# Swap by swap: a minibinder against a Hyloidea TIL domain-containing protein

The starting design is a 63-residue minibinder that lays two helices against a TIL domain-containing protein from Hyloidea. The target sequence may represent just one domain of that protein.

Target: MAFWSILLFLQPWIFVSLSEIVEFQSISKGCEDPYKVFRDKRMCYNNCDNLNSTTEACVKPLVYGCDCMDGYVYQSATSNVCVPVSSCNVICPPHMHFDPCLTSYRPTCSTLYKPPILSKGCLPRCVCNTGYVLSDAPVPTCVPIVNCKSIILVNA

Starting design: PPPPPLPPRLERLLQRYYDDKREFVRNYQPARERADDDDFNREYEEAFRAFAQRYLRELRRLQ

Every statement about binding here rests on a computed assessment of a predicted structure, and nothing is measured. Residues mentioned with numbers up to 63 are the binder's, and those with higher numbers are the target's.

Helix 1 spans the site. At one end, E11 and L14 lean on the target's V146, with Y18 against I145. In the middle, K21 hydrogen bonds to the backbone of T111, L112 and K114, and farther along Q29 and R32 meet T103. Helix 2 sets the aromatic rings of F40, Y44 and F48 along the target loop running from Y113 to L118.

Each mutant is compared with the baseline, meaning the best design so far.

## P7R/Q29H

Evaluated together, P7R and Q29H help predicted binding. Q29, on helix 1, touches the target's T103 and hydrogen bonds to it. Histidine stays against T103 but bonds to S119, including its backbone, so it bridges two stretches of target loop. Nearby, V25 gains contact with T103 and S104.

Position 7 has no lasting contact with either side chain, which makes H29 the likelier contributor, though neither swap is tested alone. Both go into the baseline.

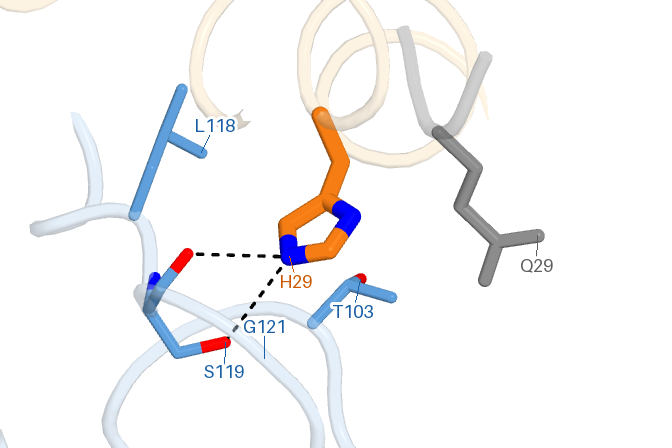
Q29H beside target T103, L118, S119 and G121, with the old side chain in gray, the new one in orange and the target's residues in blue. In every panel, a dashed line is a polar contact in that particular model; only those that persist from model to model count as bonds in the text.

## F40W/R60I

F40W/R60I is probably a worse binder, going by the prediction. Tryptophan at 40 rests on the target's L118 as phenylalanine does, finding no new partner for its larger ring, and position 60 stays off the target. Meanwhile V25 loses T103 and S104, and H29 loses a hydrogen bond to S119. The helix 2 swaps may be disturbing how helix 1 sits. Neither is kept.

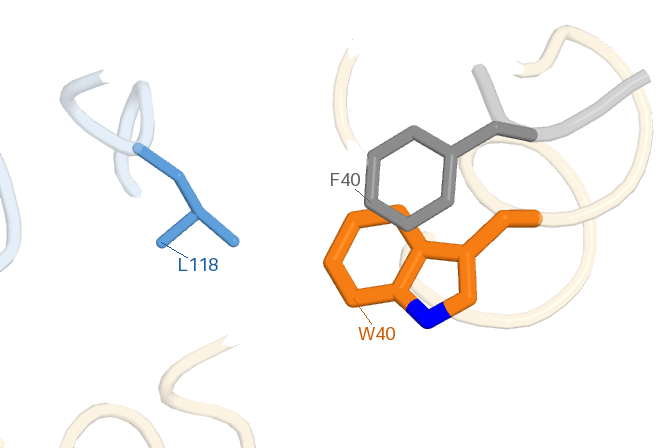
F40W next to target L118.

## E33L/F48Y

Swapping in E33L/F48Y is expected to leave a far weaker binder, and the mutant cannot be placed reliably on the target. In the baseline, E33 makes a backbone hydrogen bond with K120, while F48 nestles against Y113, K114, P115 and P116. A tyrosine hydroxyl could be awkward in that proline-rich spot, but there are no new contacts to check, and E33L may matter as much. The baseline stands.

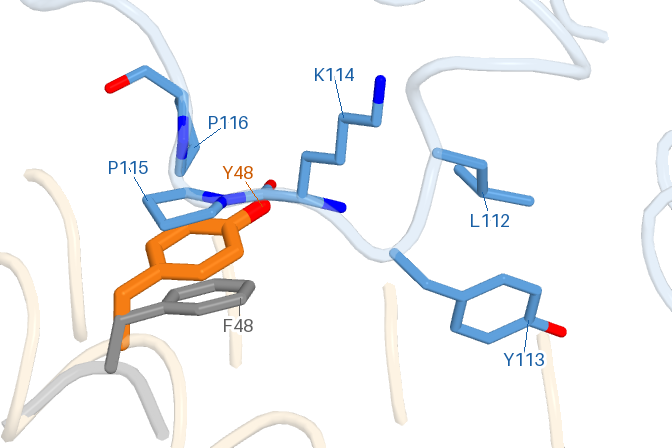
F48Y overlaid on the earlier design's pose, with target residues L112 to P116.

## E33D/L59F

With E33D/L59F introduced, predicted affinity falls sharply, and no trustworthy binding arrangement emerges. Aspartate keeps the charge of E33 on a shorter arm, and L59 has no persistent target contact to lose. The old contacts do not explain so large a drop. Both swaps are discarded.

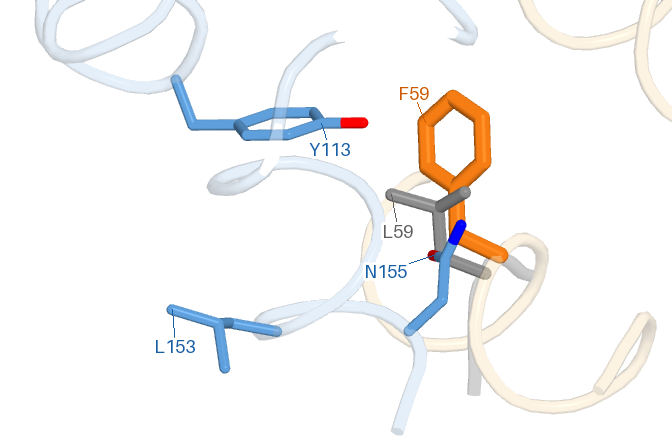
L59F with target Y113, L153 and N155.

## Y44E/F48Y

Carrying Y44E/F48Y, the binder is predicted to engage the target much less readily, and its position becomes uncertain. Y44 normally covers P115, P116 and L118 and hydrogen bonds to the P116 backbone. Glutamate offers neither the ring nor the hydroxyl donor, and it brings a charge to a nonpolar patch. That is a plausible cause, although F48Y alters the same patch. The baseline is unchanged.

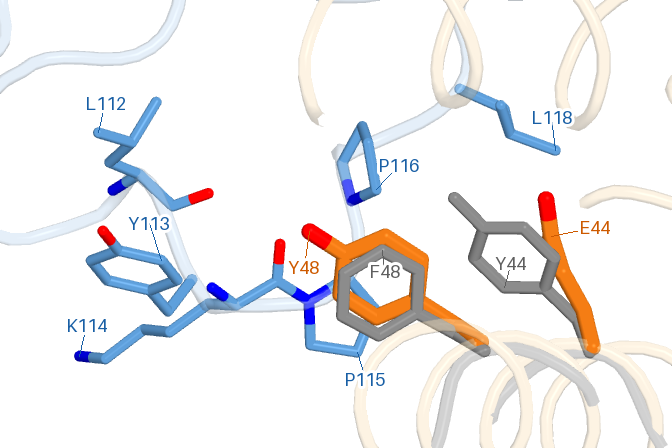
F48Y and Y44E overlaid on the earlier design's pose, with target L112 to P116 and L118.

## K21L/V25Y

K21L/V25Y is strongly unfavorable for modelled binding and yields no dependable complex. The K21 amine donates hydrogen bonds to the backbone of L112 and K114, which a leucine side chain cannot do. V25 fits among T103, S104 and P116, where tyrosine may be too bulky. Either swap could be responsible, and neither is carried forward.

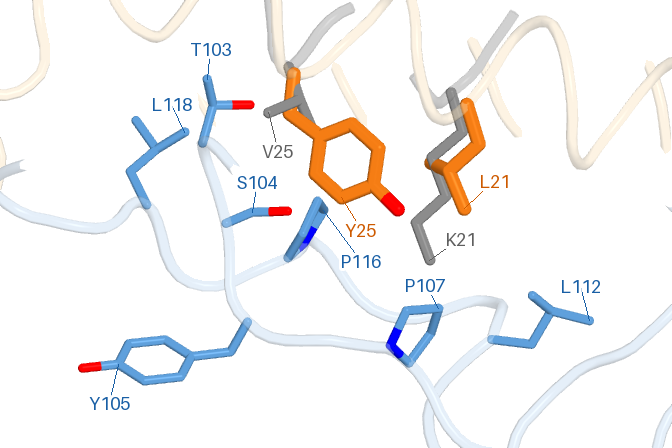
V25Y and K21L among target residues including T103, S104, P107, L112 and P116.

## K21R/F48W

On evaluation, K21R/F48W improves computed binding. Arginine keeps the lysine's contacts with L112, K114 and P116, adds a hydrogen bond to the T111 backbone and reaches P107. Tryptophan covers the same Y113 to P116 stretch as phenylalanine and also bonds to the Y113 backbone. Elsewhere, R22 gains a salt bridge with the target's D99.

Both swaps preserve the old chemistry while adding donors, which probably suits a site with exposed backbone carbonyls. The credit cannot be divided, and both join the baseline.

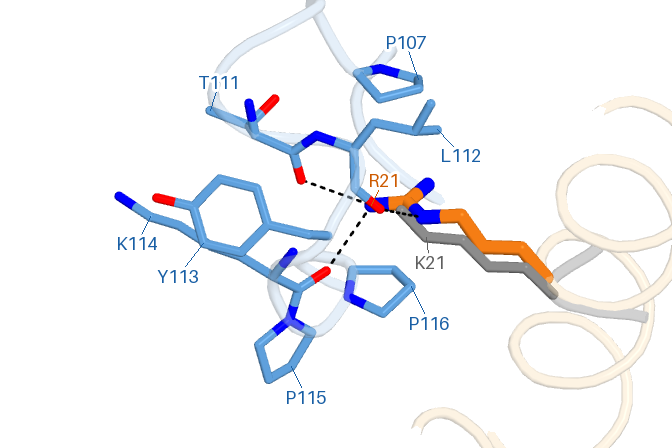
K21R with target P107 and T111 to P116.

## Q15S/V25I

The prediction marks Q15S/V25I as probably a neutral change. Q15 lies against T130 and bonds to the G131 backbone, whereas the shorter serine only grazes them. Isoleucine at 25 has the same partners as valine: T103, S104 and P116. R7 gains a hydrogen bond to N147, while R21 loses those to T111 and K114. The differences may be minor or may cancel, and the baseline stays as it is.

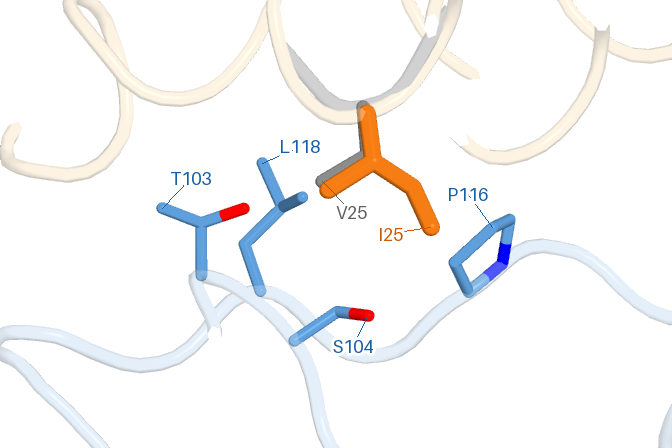
V25I with target T103, S104, P116 and L118.

## R21K/E33Q

Putting in R21K/E33Q leaves a much weaker predicted binder. Lysine holds on to L112 and P116 but gives up P107 and the backbone bonds to T111 and K114, and the salt bridge from R22 to D99 disappears. Q33 bonds to the backbone of K120, a residue that E33 only brushes in this baseline.

This fits the idea that arginine's longer, broader side chain serves the site better, though a cost from E33Q cannot be excluded. R21 and E33 remain.

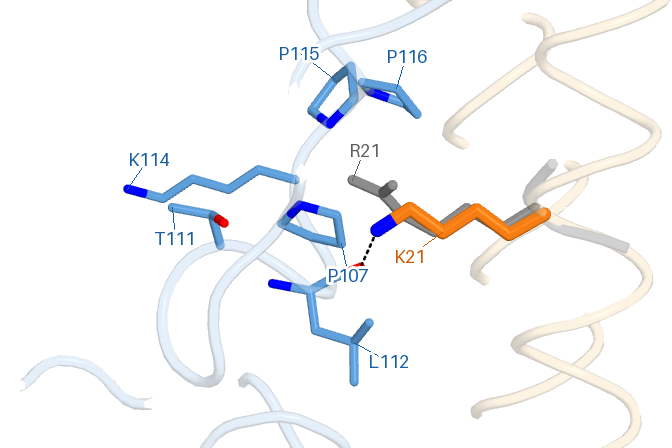
R21K with target P107, T111, L112 and K114 to P116.

## Y17A/L56Y

With Y17A/L56Y in place, modelled affinity holds about steady. Alanine abandons Y17's contact with L112 and its hydrogen bond to that backbone. Tyrosine at 56 just skims Y113, where leucine makes no regular contact in this baseline. Y17 therefore seems less essential than its contacts suggest, unless Y56 compensates. The swaps are not adopted.

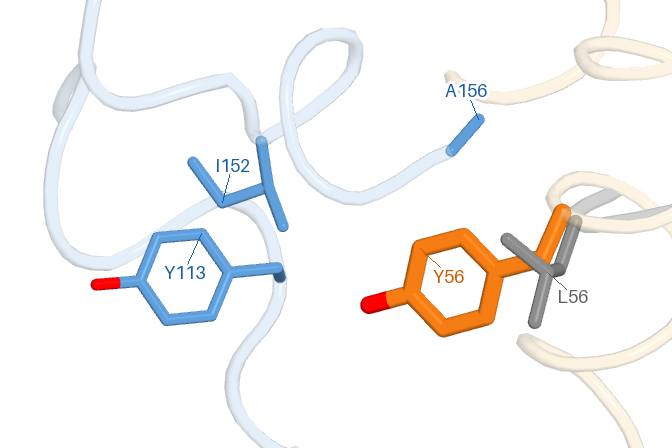
L56Y with target Y113, I152 and A156.

## L14K/Y18F/Y44I

Given L14K/Y18F/Y44I, the binder is expected to bind less readily. L14 sits on the nonpolar I145 and V146. Lysine leaves I145, lies along V146 and I151, and bonds to the backbone of V146 and C148. F18 keeps the tyrosine's partners apart from P107, and I44 retains L118 but cannot bond to the P116 backbone.

New polar contacts, including a salt bridge from R32 to the target's D70, apparently fail to cover these losses. All three swaps are dropped.

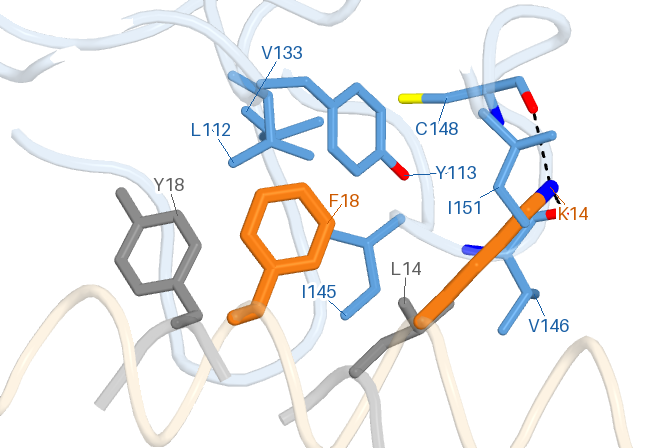
Y18F and L14K with target residues including L112, V133, I145, V146, C148 and I151.

## R7E/L14V/E33Y

R7E/L14V/E33Y is highly unfavorable for predicted binding, and the binder shifts on the target. R7 and L14 both touch V146 in the baseline. E7 loses that contact, and the shorter V14 meets I145 and I151 without reaching V146. Y33 finds no stable partner in place of the faint contact with K120. A changed grip around V146 may drive the shift, but no swap is isolated. The baseline is retained.

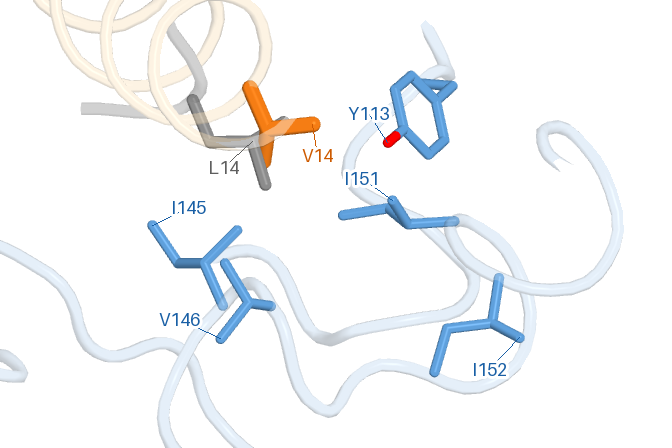
L14V with target Y113, I145, V146, I151 and I152.

## Y44H/W48M/A50E

Assessed as a set, Y44H/W48M/A50E badly hurts computed binding and leaves no credible placement. Y44 and W48 each pair a broad ring with a hydrogen bond to the target's backbone, at P116 and Y113 respectively. Histidine has less reach than tyrosine, and methionine lacks both ring and donor. Since A50 is off the interface, the two aromatic replacements are the likelier causes. None of the three is kept.

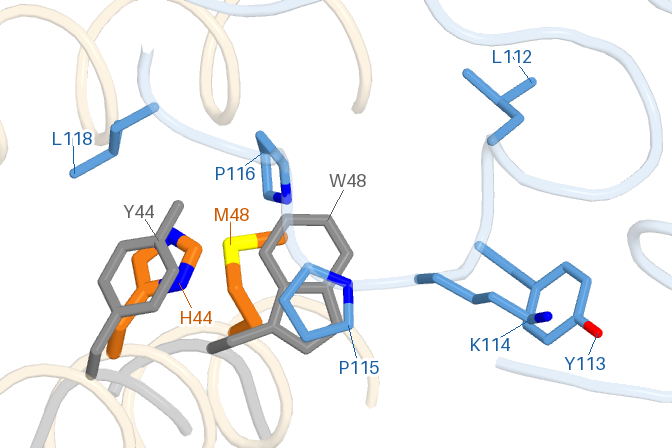
W48M and Y44H overlaid on the earlier design's pose, with target L112 to P116 and L118.

## L10M/Y44E/L59M

L10M/Y44E/L59M is probably a far worse binder, as modelled. E44 hardly reaches P116 or L118, and the tyrosine's backbone hydrogen bond is gone. M10 loses a marginal contact with V146, while M59 gains one with Y113. Y44E now accompanies a large drop with different companion swaps, strengthening the inference that this patch disfavors a carboxylate. The baseline carries on unchanged.

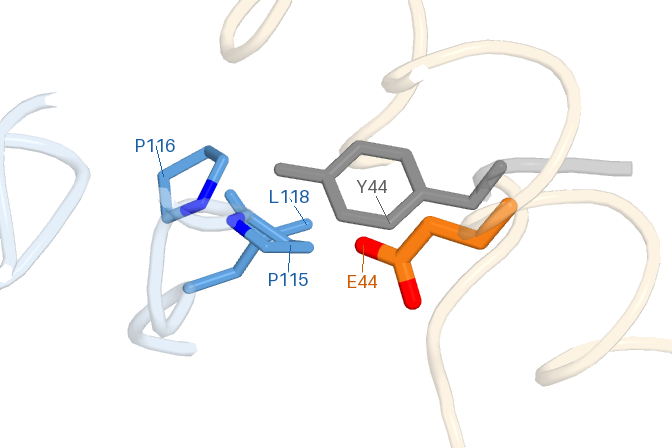
Y44E with target P115, P116 and L118.

## P1M/A52V

Swapping in P1M/A52V is predicted to make a stronger binder. Position 1 stays clear of the target, and V52 on helix 2 comes lightly against Y113, which alanine does not reach. Valine may fill a small gap, but the contacts offer little explanation. R21 even loses its bonds to T111 and K114, suggesting that those particular bonds are dispensable. Both swaps enter the baseline.

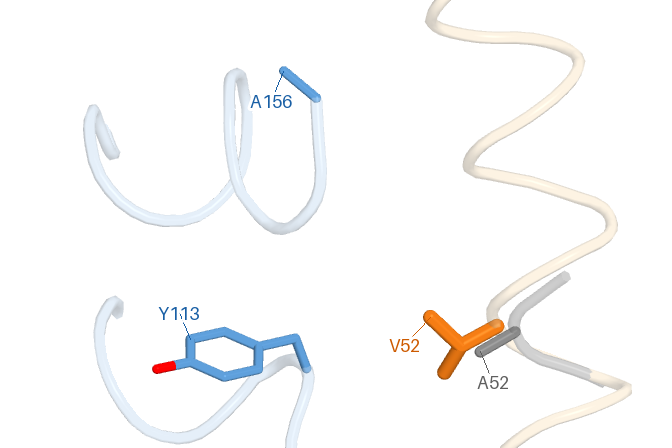
A52V with target Y113 and A156.

## R21N/F40H

Once R21N/F40H is introduced, computed affinity drops steeply, and the binder has no well-defined seat. R21 stretches between P107 and P116 and bonds to the L112 backbone, a span that asparagine is probably too short to match. F40 has only a glancing contact with L118 here, though a more polar ring could also affect the binder's own fold. Neither swap is retained.

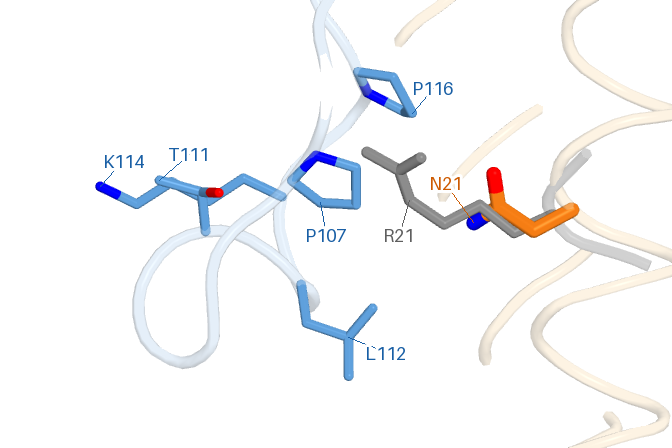
R21N with target P107, T111, L112, K114 and P116.

## Y18L/A31R/R32M

Y18L/A31R/R32M is favorable for predicted binding. Leucine at 18 keeps L112 and I145 and trades P107 for G131, while Q15 regains its bond to the G131 backbone. M32 lies against L118 and K120 as arginine does, minus the backbone hydrogen bond. Position 31 remains off the target.

The smaller leucine may let helix 1 settle closer, and methionine removes a positive charge beside K120, but their separate effects are unknown. All three swaps are kept.

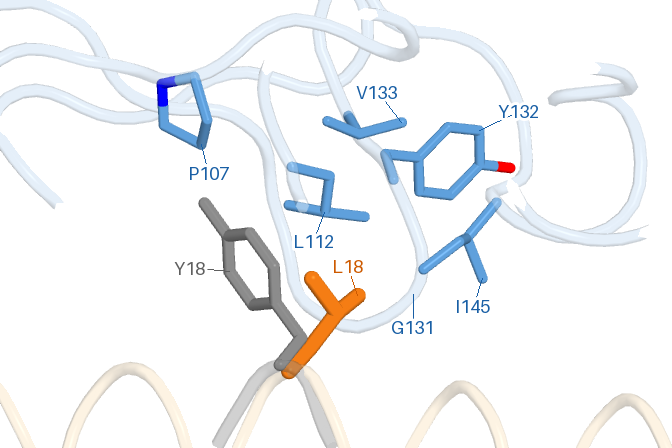
Y18L with target P107, L112, G131, Y132, V133 and I145.

## The resulting design

The Y18L/A31R/R32M mutant is the best overall. Relative to the start it carries P1M/P7R/Y18L/K21R/Q29H/A31R/R32M/F48W/A52V, and it is predicted to bind far better, with a confidently modelled interface.

Final design: MPPPPLRPRLERLLQRYLDDRREFVRNYHPRMERADDDDFNREYEEAWRAFVQRYLRELRRLQ

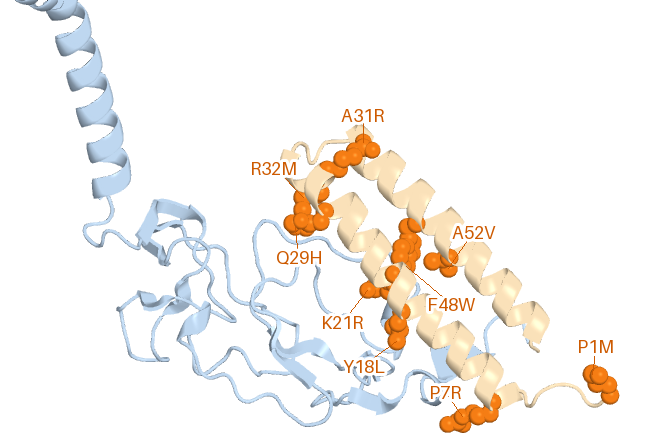
The whole final complex, with the target in pale blue, the binder in pale orange and side chains that differ from the start as orange spheres.

## What this target wants from a binder

The predictions favor a binder that covers the target's L112 to L118 stretch while donating hydrogen bonds to its backbone. Arginine at 21, tyrosine at 44 and tryptophan at 48 each do both and appear to carry the interface. Around them, the favored side chains are mostly nonpolar and of moderate size: leucines at 14 and 18 by I145, valine or isoleucine at 25 by P116, methionine at 32 by L118 and valine at 52 by Y113. Histidine at 29 links T103 with S119.

Because the swaps come in groups, the warnings are inferences too. The predictions argue against shortening R21, replacing Y44 (especially with glutamate), putting tyrosine or methionine at 48, crowding position 25 with tyrosine, or exchanging L14 for lysine or valine. They also favor leaving E33 and F40 alone, since every mutant that alters either fares worse, although their modest contacts do not show why.